# Designing a minibinder against SufU

An arginine near the start of the target chain marks this site, offering a long, charged side chain beside a helical surface rich in leucine and valine. The target is SufU, a zinc-dependent sulfurtransferase from Lactobacillales, and the binder has 78 residues. Every structure and binding outcome here is a prediction from a computed model, not a measurement.

Target sequence: MALSRLESLYRQVILDHSSRPRNFGALDQATGSLELDNPTCGDVIHLHLRLVDDRIEDVSFTGHGCSISTASASMMTEQIKGKTIDESKQMIEEFLLLVQGAELEDSHLGDAEVLSGVAKFPARIRCATLSWKALERMLLNPTQNAKEESK

Starting binder: DEDDVDEFFRRLRLDPEQRRIFRAIIKYFYRYFKRNGLLPRGMTLREFRRLVIRLLMADDDEDDDESFFELLRARLRQ

The two are predicted to dock like this:
């Protein structure tokens, strides 16, 4: 059926980014880091940024969790590399609205737009947002090296 | 081309959110195949979308989710 094939394509996106996550690993000369965990599902992200002036020069992540949280982090890191803090804050706002079902006409999310599919599954929204919330908190204190808990 | 997309949306009775997801998936895979050198030279997003819609609307074996991805990849080689 056409619907099952469409779902298959969606799953291939998630599988691609969860099994071969982009920007996964340590980051040379990181200027800040944040570990954020989701105590409800046990997902953990450790996000590393290298900020130069007001721009994210480079980014990486490690951690463990469900395929949705890993895929979301993978897509996020691809989109924010090279962006300014302000551009990244806008993308965070767009993503958080998107996964709750909002219509965005001209988003800056690129490939991450596919994660709008989690809006119908509230439990998956927390998985999808973990990395974006970690980014949000890091941009408030860009030189932190912290461990926090998502609420 | 717009008519093909509208017909696809109507036949599957996709709500607005599903239509947005479909458009995002199409863009994603267009970029994916282009980055990996798997897209025929010069194929546009519009042409790629039309191919995907045609394959999705074909009434054939739908038991294997990985089968559709491989079907799409095989058709792009031709």
């Amino acid at each position: 059926m056409a619907l099952s094939r469409l779902e298959s394509l969606y799953r291939q996106v998630i599988l691609d980014h969860s099994s071969r996550p982009r920007n996964f690993g340590a980051l040379d000369q990181a200027t800040g880091s944040l570990e954020l965990d989701n105590p409800t599902c046990g997902d953990v992200i450790h996000l590393h940024l290298r900020l130069v002036d007001d721009r994210i020069e480079d980014v990486s992540f490690t951690g463990h969790g469900c395929s949705i949280s890993t895929a979301s982090a993978s897509m996020m890191t691809e989109q924010i590399k090279g962006k300014t803090i302000d551009e990244s804050k806008q993308m965070i706002e767009e993503f958080l609205l998107l996964v709750q079902g909002a219509e965005l006409e001209d988003s800056h999310l690129g490939d991450a737009e596919v994660l709008s599919g989690v809006a119908k599954f509230p439990a998956r929204i927390r998985c999808a947002t973990l990395s974006w919330k970690a980014l949000e908190r890091m941009l408030l204190n860009p030189t932190q090296n912290a461990k926090e808990e998502s609420k | 081309d717009e008519d093909d997309v509208d017909e696809f949306f109507r036949r599957l009775r996709l709500d607005p959110e599903q239509r947005r997801i479909f458009r995002a998936i199409i863009k994603y895979f267009y970029r994916y195949f282009k980055r990996n050198g798997l897209l025929p030279r010069g194929m546009t997003l519009r042409e790629f979308r039309r191919l995907v819609i045609r394959l999705l609307m074909a009434d054939d074996d739908e038991d294997d989710d990985e089968s559709f991805f491989e079907l799409l990849r095989a058709r792009l080689r031709q």

The binder's second helix lies across the target's Leu6, Leu9, Tyr10, Val13 and Val114, while its third and fourth helices and the loop between them surround that arginine, Arg5. Each trial is compared with the baseline, the best design so far.

## 1. Phe29 to Tyr

Phe29, in the binder's second helix, rests against the target's Leu9 and Val13. Relative to the baseline, the swap is predicted to strengthen the association, and it is carried forward.

Tyrosine keeps those contacts and adds a hydrogen bond to the Leu9 backbone. The likely benefit is a polar anchor that costs no aromatic packing, although contacts also shift elsewhere.

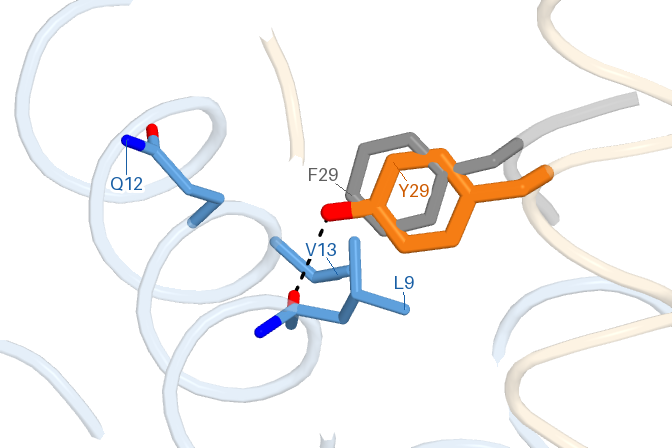
Phe29 to Tyr beside the target's Leu9, Gln12 and Val13, with the old side chain gray, the new one orange and target residues blue. The close-ups each come from a single predicted structure, whose polar contacts are dashed; the description keeps to bonds found in a majority of the models.

## 2. Leu14 to Phe

Leu14, in a binder loop, only grazes the target's Leu3. With phenylalanine in place, the modelled target is engaged about as well as before, so the baseline stays.

The ring reaches the target's Leu3 and Leu6, but binder Ala58 loses its backbone hydrogen bond to Arg5. The gain and loss may offset each other.

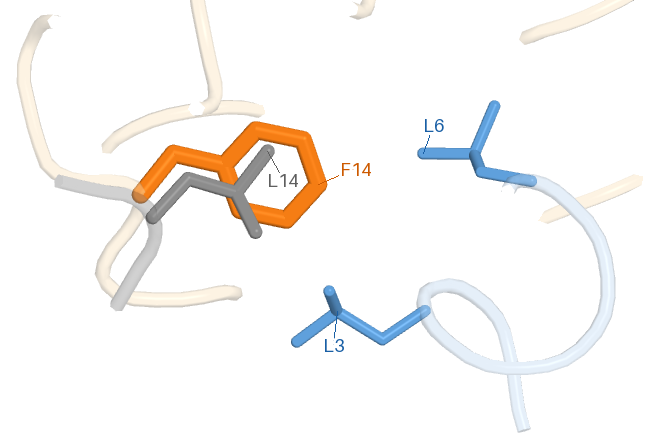
Leu14 to Phe with the target's Leu3 and Leu6.

## 3. Tyr28 to Asn and Ala58 to Val

Binder Tyr28 lies against the target's Val13 and Asp111 and hydrogen-bonds to His17, while Ala58 bonds through its backbone to the target's Arg5. In silico, affinity declines sharply, and both swaps are dropped.

The model finds no reliable placement for this variant. Asparagine is probably too short to replace the tyrosine, but a branched valine could also disturb the loop, and the effects cannot be separated.

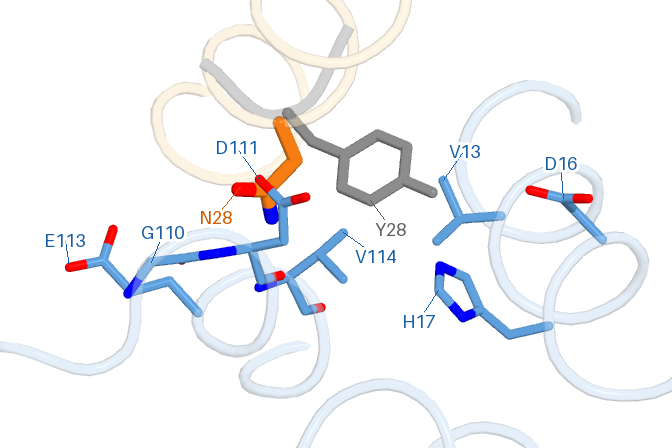
Tyr28 to Asn, with the variant laid onto the earlier pose, near the target's Val13, His17, Asp111 and Val114.

## 4. Lys27 to Asn and Phe69 to Trp

Binder Lys27 forms a salt bridge with the target's Glu113, and Phe69 brushes the target's Leu9 and Gln12. Together the swaps make the binder bind far worse in the model, and neither is kept.

Tryptophan settles against Leu9 and hydrogen-bonds to Gln12, but asparagine hardly reaches Glu113. Binder Leu55 and Ala58 also lose their backbone bonds to Arg5. The missing charge pair, displacement by the larger ring, or both could be responsible.

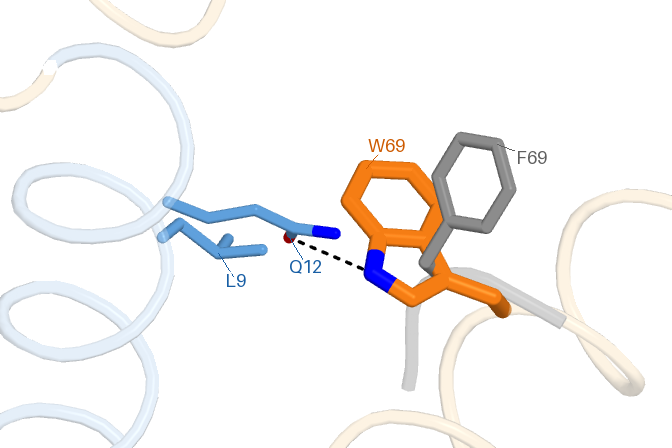
Phe69 to Trp, with the old binder laid onto the new pose, beside the target's Leu9 and Gln12.

## 5. Arg20 to His

Binder Arg20 touches the target's Glu103 and hydrogen-bonds to the Gly101 backbone. Once histidine is in the sequence, expected affinity is essentially unchanged, and arginine stays.

Histidine meets the target's Leu98 instead, and binder Ala58 loses its bond to Arg5. Arginine's contacts with this target loop appear replaceable.

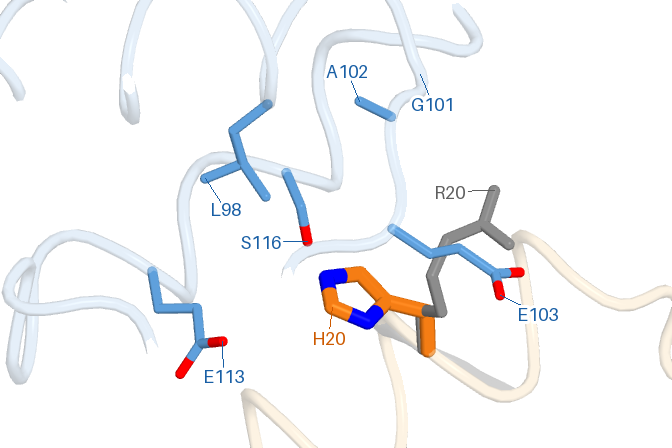
Arg20 to His near the target's Leu98, Gly101 and Glu103.

## 6. Ile25 to Leu

Binder Ile25 sits among the target's Leu6, Leu9 and Tyr10. The swap strengthens the predicted association and joins the baseline.

Leucine contacts Leu9, Tyr10 and Val114, and binder Ala24 and Tyr28 now reach Val114 too. Leucine branches farther from the backbone and suits helices better than isoleucine, which may let the helix seat more closely on this hydrophobic patch.

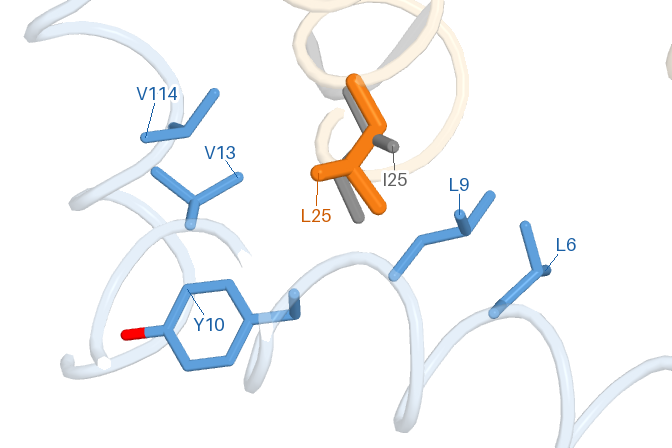
Ile25 to Leu among the target's Leu6, Leu9, Tyr10, Val13 and Val114.

## 7. Glu17 to Tyr

Binder Glu17 lies against the target's Lys120. With tyrosine there, predicted engagement matches the baseline, which is retained.

Tyrosine touches the target's Gly117, Ala119 and Lys120 and hydrogen-bonds to the backbones of Gly117 and Lys120. These additions may count for little because, at the rim, they compete with water.

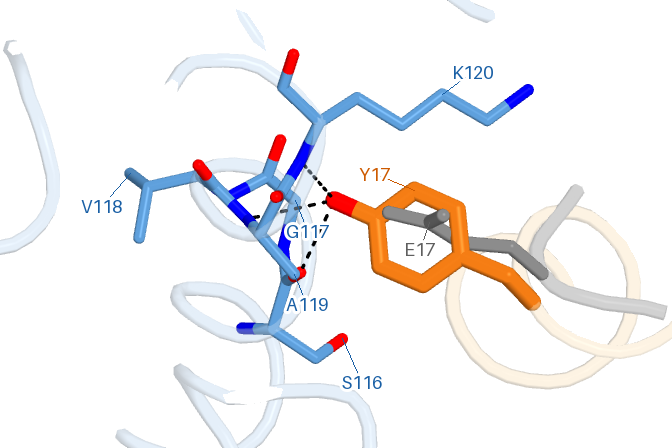
Glu17 to Tyr beside the target's Gly117, Ala119 and Lys120.

## 8. Leu56 to Met

Leu56, in the binder's third helix, leans on the target's Arg5. Computed affinity is on par with the baseline, so leucine remains.

Methionine extends to the target's Leu6 and Leu9, and its backbone bonds to Arg5. The contacts do not explain why this brings no gain.

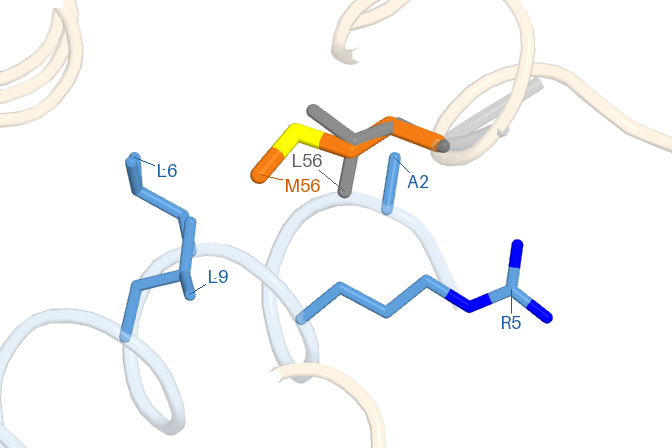
Leu56 to Met with the target's Arg5, Leu6 and Leu9.

## 9. Glu62 to Phe

Glu62, in the binder's acidic loop, skims the target's Met1. The swap makes no appreciable difference to predicted binding and is set aside.

Phenylalanine only brushes the target's Arg5, though binder Leu56 gains a backbone bond to that residue. The ring seems to find no surface to bury itself against.

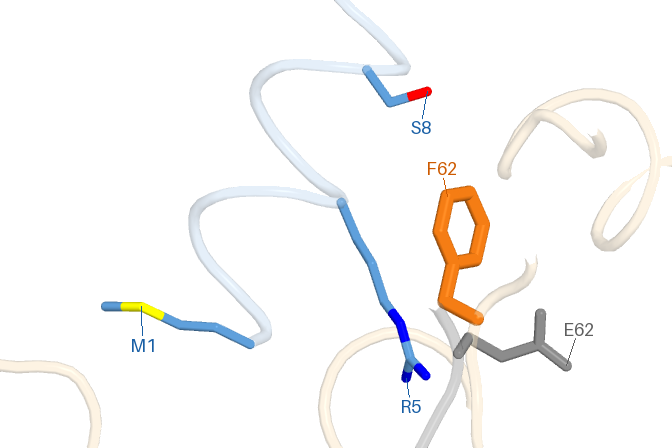
Glu62 to Phe near the target's Met1, Arg5 and Ser8.

## 10. Arg20 to Asn

In the current baseline, binder Arg20 forms a salt bridge with the target's Glu103. With asparagine, affinity is expected to stay about the same, and the swap is not adopted.

The shorter side chain makes only glancing contact with the target's Gly101, Ala102, Glu103 and Ser116. The salt bridge evidently contributes little.

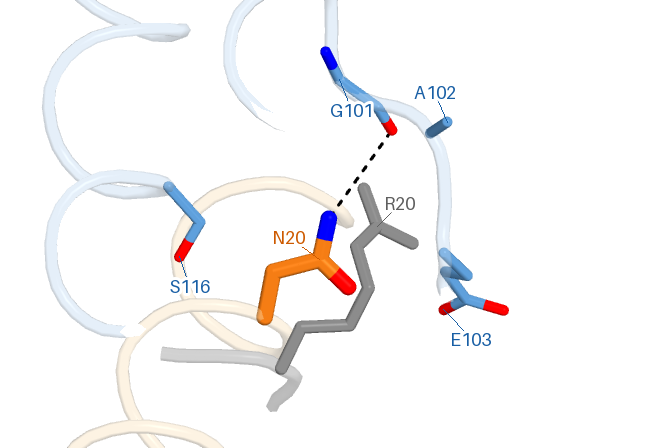
Arg20 to Asn near the target's Gly101, Ala102, Glu103 and Ser116.

## 11. Tyr28 to Gln and Arg31 to Ser

Binder Tyr28 spans the target's Val13, Asp111 and Val114 and bonds to His17, while Arg31 touches the target's Gly110 and pairs with Asp111. The swaps greatly weaken the modelled association and are discarded.

Glutamine turns to the target's Glu113 and Val114, serine makes no lasting contact, and the whole binder shifts. Both trials that remove Tyr28 fare badly, suggesting that it anchors the helix, but neither changes it alone.

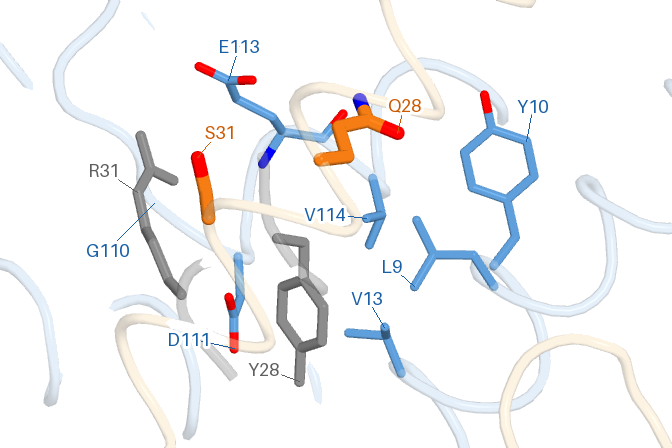
Tyr28 to Gln and Arg31 to Ser near the target's Val13, Gly110, Asp111, Glu113 and Val114.

## 12. Glu17 to Gly

This swap removes the side chain by which binder Glu17 touches the target's Lys120. The target is predicted to be engaged about equally well, and the baseline holds.

Glycine has no persistent contact with the target. Since neither enlarging nor removing this side chain matters much, the position probably carries little of the interface.

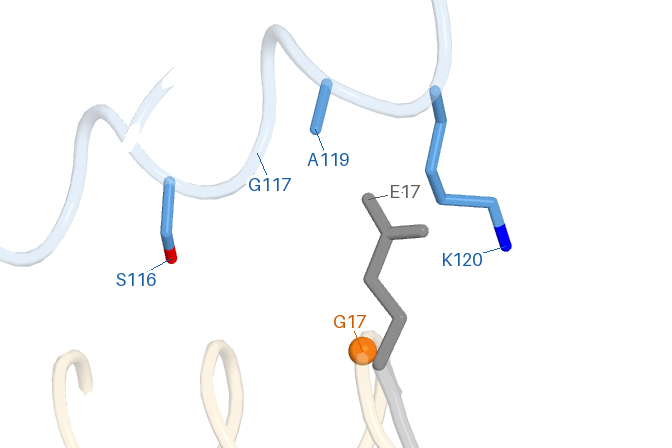
Glu17 to Gly near the target's Gly117, Ala119 and Lys120.

## 13. Arg20 to Ile

Binder Arg20 both rests on the target's Glu103 and pairs with its charge. In silico, the isoleucine variant is level with the baseline and is not kept.

Isoleucine still touches Glu103 without a salt bridge, further evidence that charge is optional here.

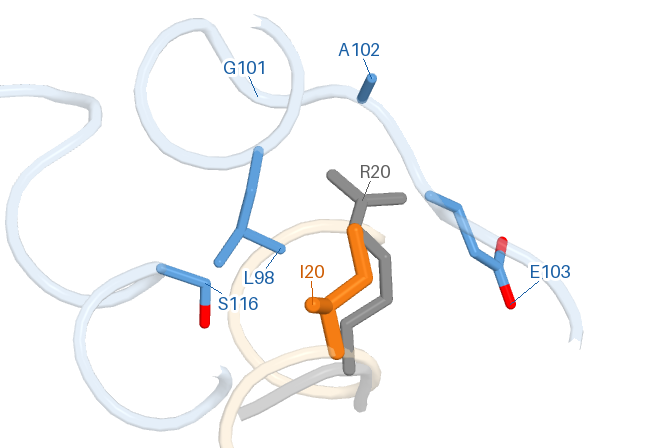
Arg20 to Ile near the target's Leu98, Glu103 and Ser116.

## 14. Asp59 to Pro and Phe68 to Pro

Asp59, in the binder's acidic loop, has no stable target contact, and Phe68, in its fourth helix, lies against the target's Arg5 and Leu9. The pair makes the binder bind better in the model, and both enter the baseline.

Pro59 lightly touches Arg5, Pro68 contacts Arg5, Ser8 and Leu9, and binder Leu56 gains a backbone bond to Arg5. Proline restricts the backbone and may help shape the chain around the arginine, but neither swap can be credited alone.

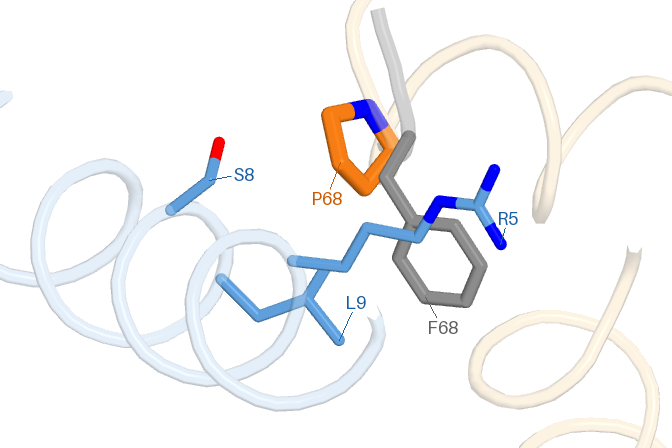
Phe68 to Pro beside the target's Arg5, Ser8 and Leu9.

## 15. Glu17 to Tyr and Arg20 to Lys

Binder Glu17 touches the target's Lys120, and Arg20 pairs with the target's Glu103. With both swaps in the sequence, predicted affinity is about unchanged, and neither is carried forward.

Tyrosine lies against the target's Ala119 and Lys120. Lysine touches the target's Ser116 and bonds to the backbones of Gly101 and Ala102. Again, this rim seems to accept different contacts without rewarding them.

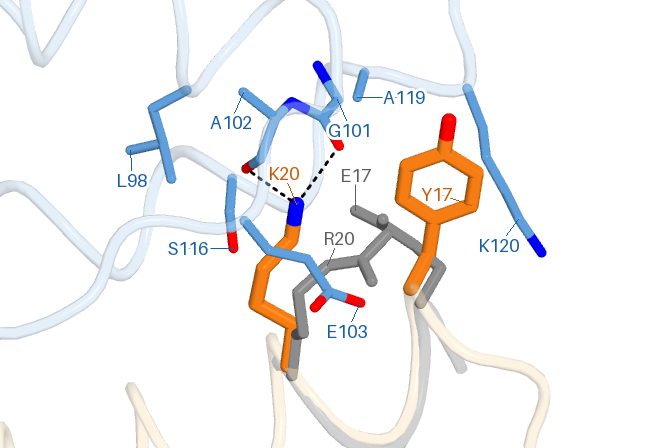
Arg20 to Lys and Glu17 to Tyr near the target's Gly101, Ala102, Ser116, Ala119 and Lys120.

## 16. Glu17 to Tyr

Binder Glu17, still against the target's Lys120, is swapped alone in the proline-containing baseline. The modelled association is not appreciably altered, so glutamate stays.

Tyrosine covers the target's Gly117, Ala119 and Lys120 and bonds to the Gly117 backbone. The prolines apparently leave this position as tolerant as before.

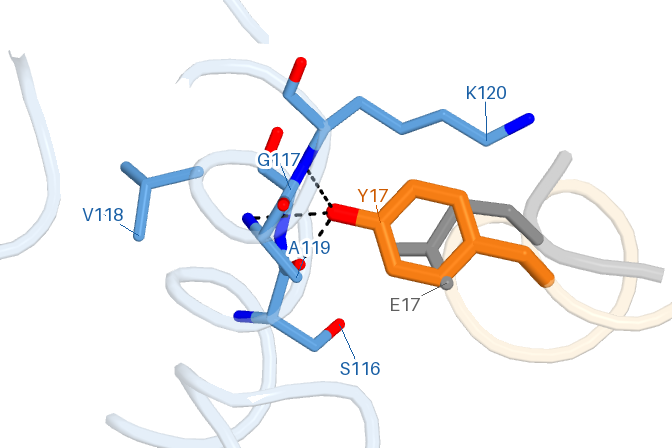
Glu17 to Tyr with the target's Gly117, Ala119 and Lys120.

## What the target wants

The best design comes from trial 14 and carries Ile25 to Leu, Phe29 to Tyr, Asp59 to Pro and Phe68 to Pro. It is predicted to bind far better than the start, with a confidently modelled interface.

Final binder: DEDDVDEFFRRLRLDPEQRRIFRALIKYYYRYFKRNGLLPRGMTLREFRRLVIRLLMAPDDEDDDESPFELLRARLRQ

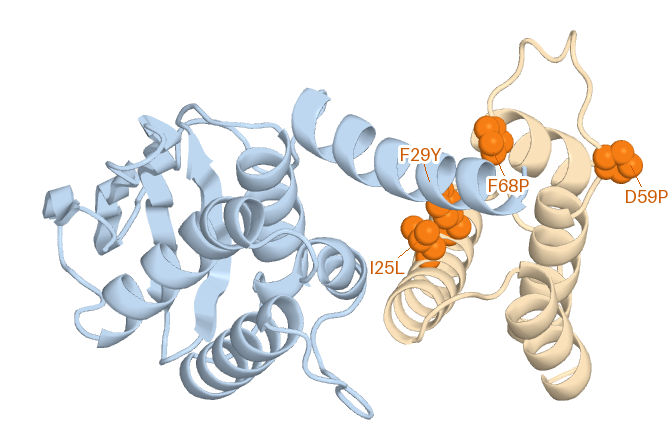
The final complex, with the target pale blue, the binder pale orange and the side chains that differ from the start as orange spheres.

The predictions favor a close hydrophobic fit along the binder's second helix: leucine at 25 against the target's Leu9 and Tyr10, and tyrosine at 29 to combine packing with a bond to the Leu9 backbone. They also favor keeping binder Tyr28 against the target's Val13 and His17, and the positive Lys27 and Arg31 opposite the target's Glu113 and Asp111, though this evidence comes only from paired swaps.

Around the target's Arg5, the favored design offers backbone hydrogen bonds from binder residues 55, 56 and 58, a salt bridge from Asp60, and prolines together at 59 and 68. Binder positions 17 and 20 tolerate varied chemistry, and the swaps tried at 14, 56 and 62 bring no predicted gain. The changes to avoid are those that trade the second helix's aromatic and charged anchors for small polar side chains.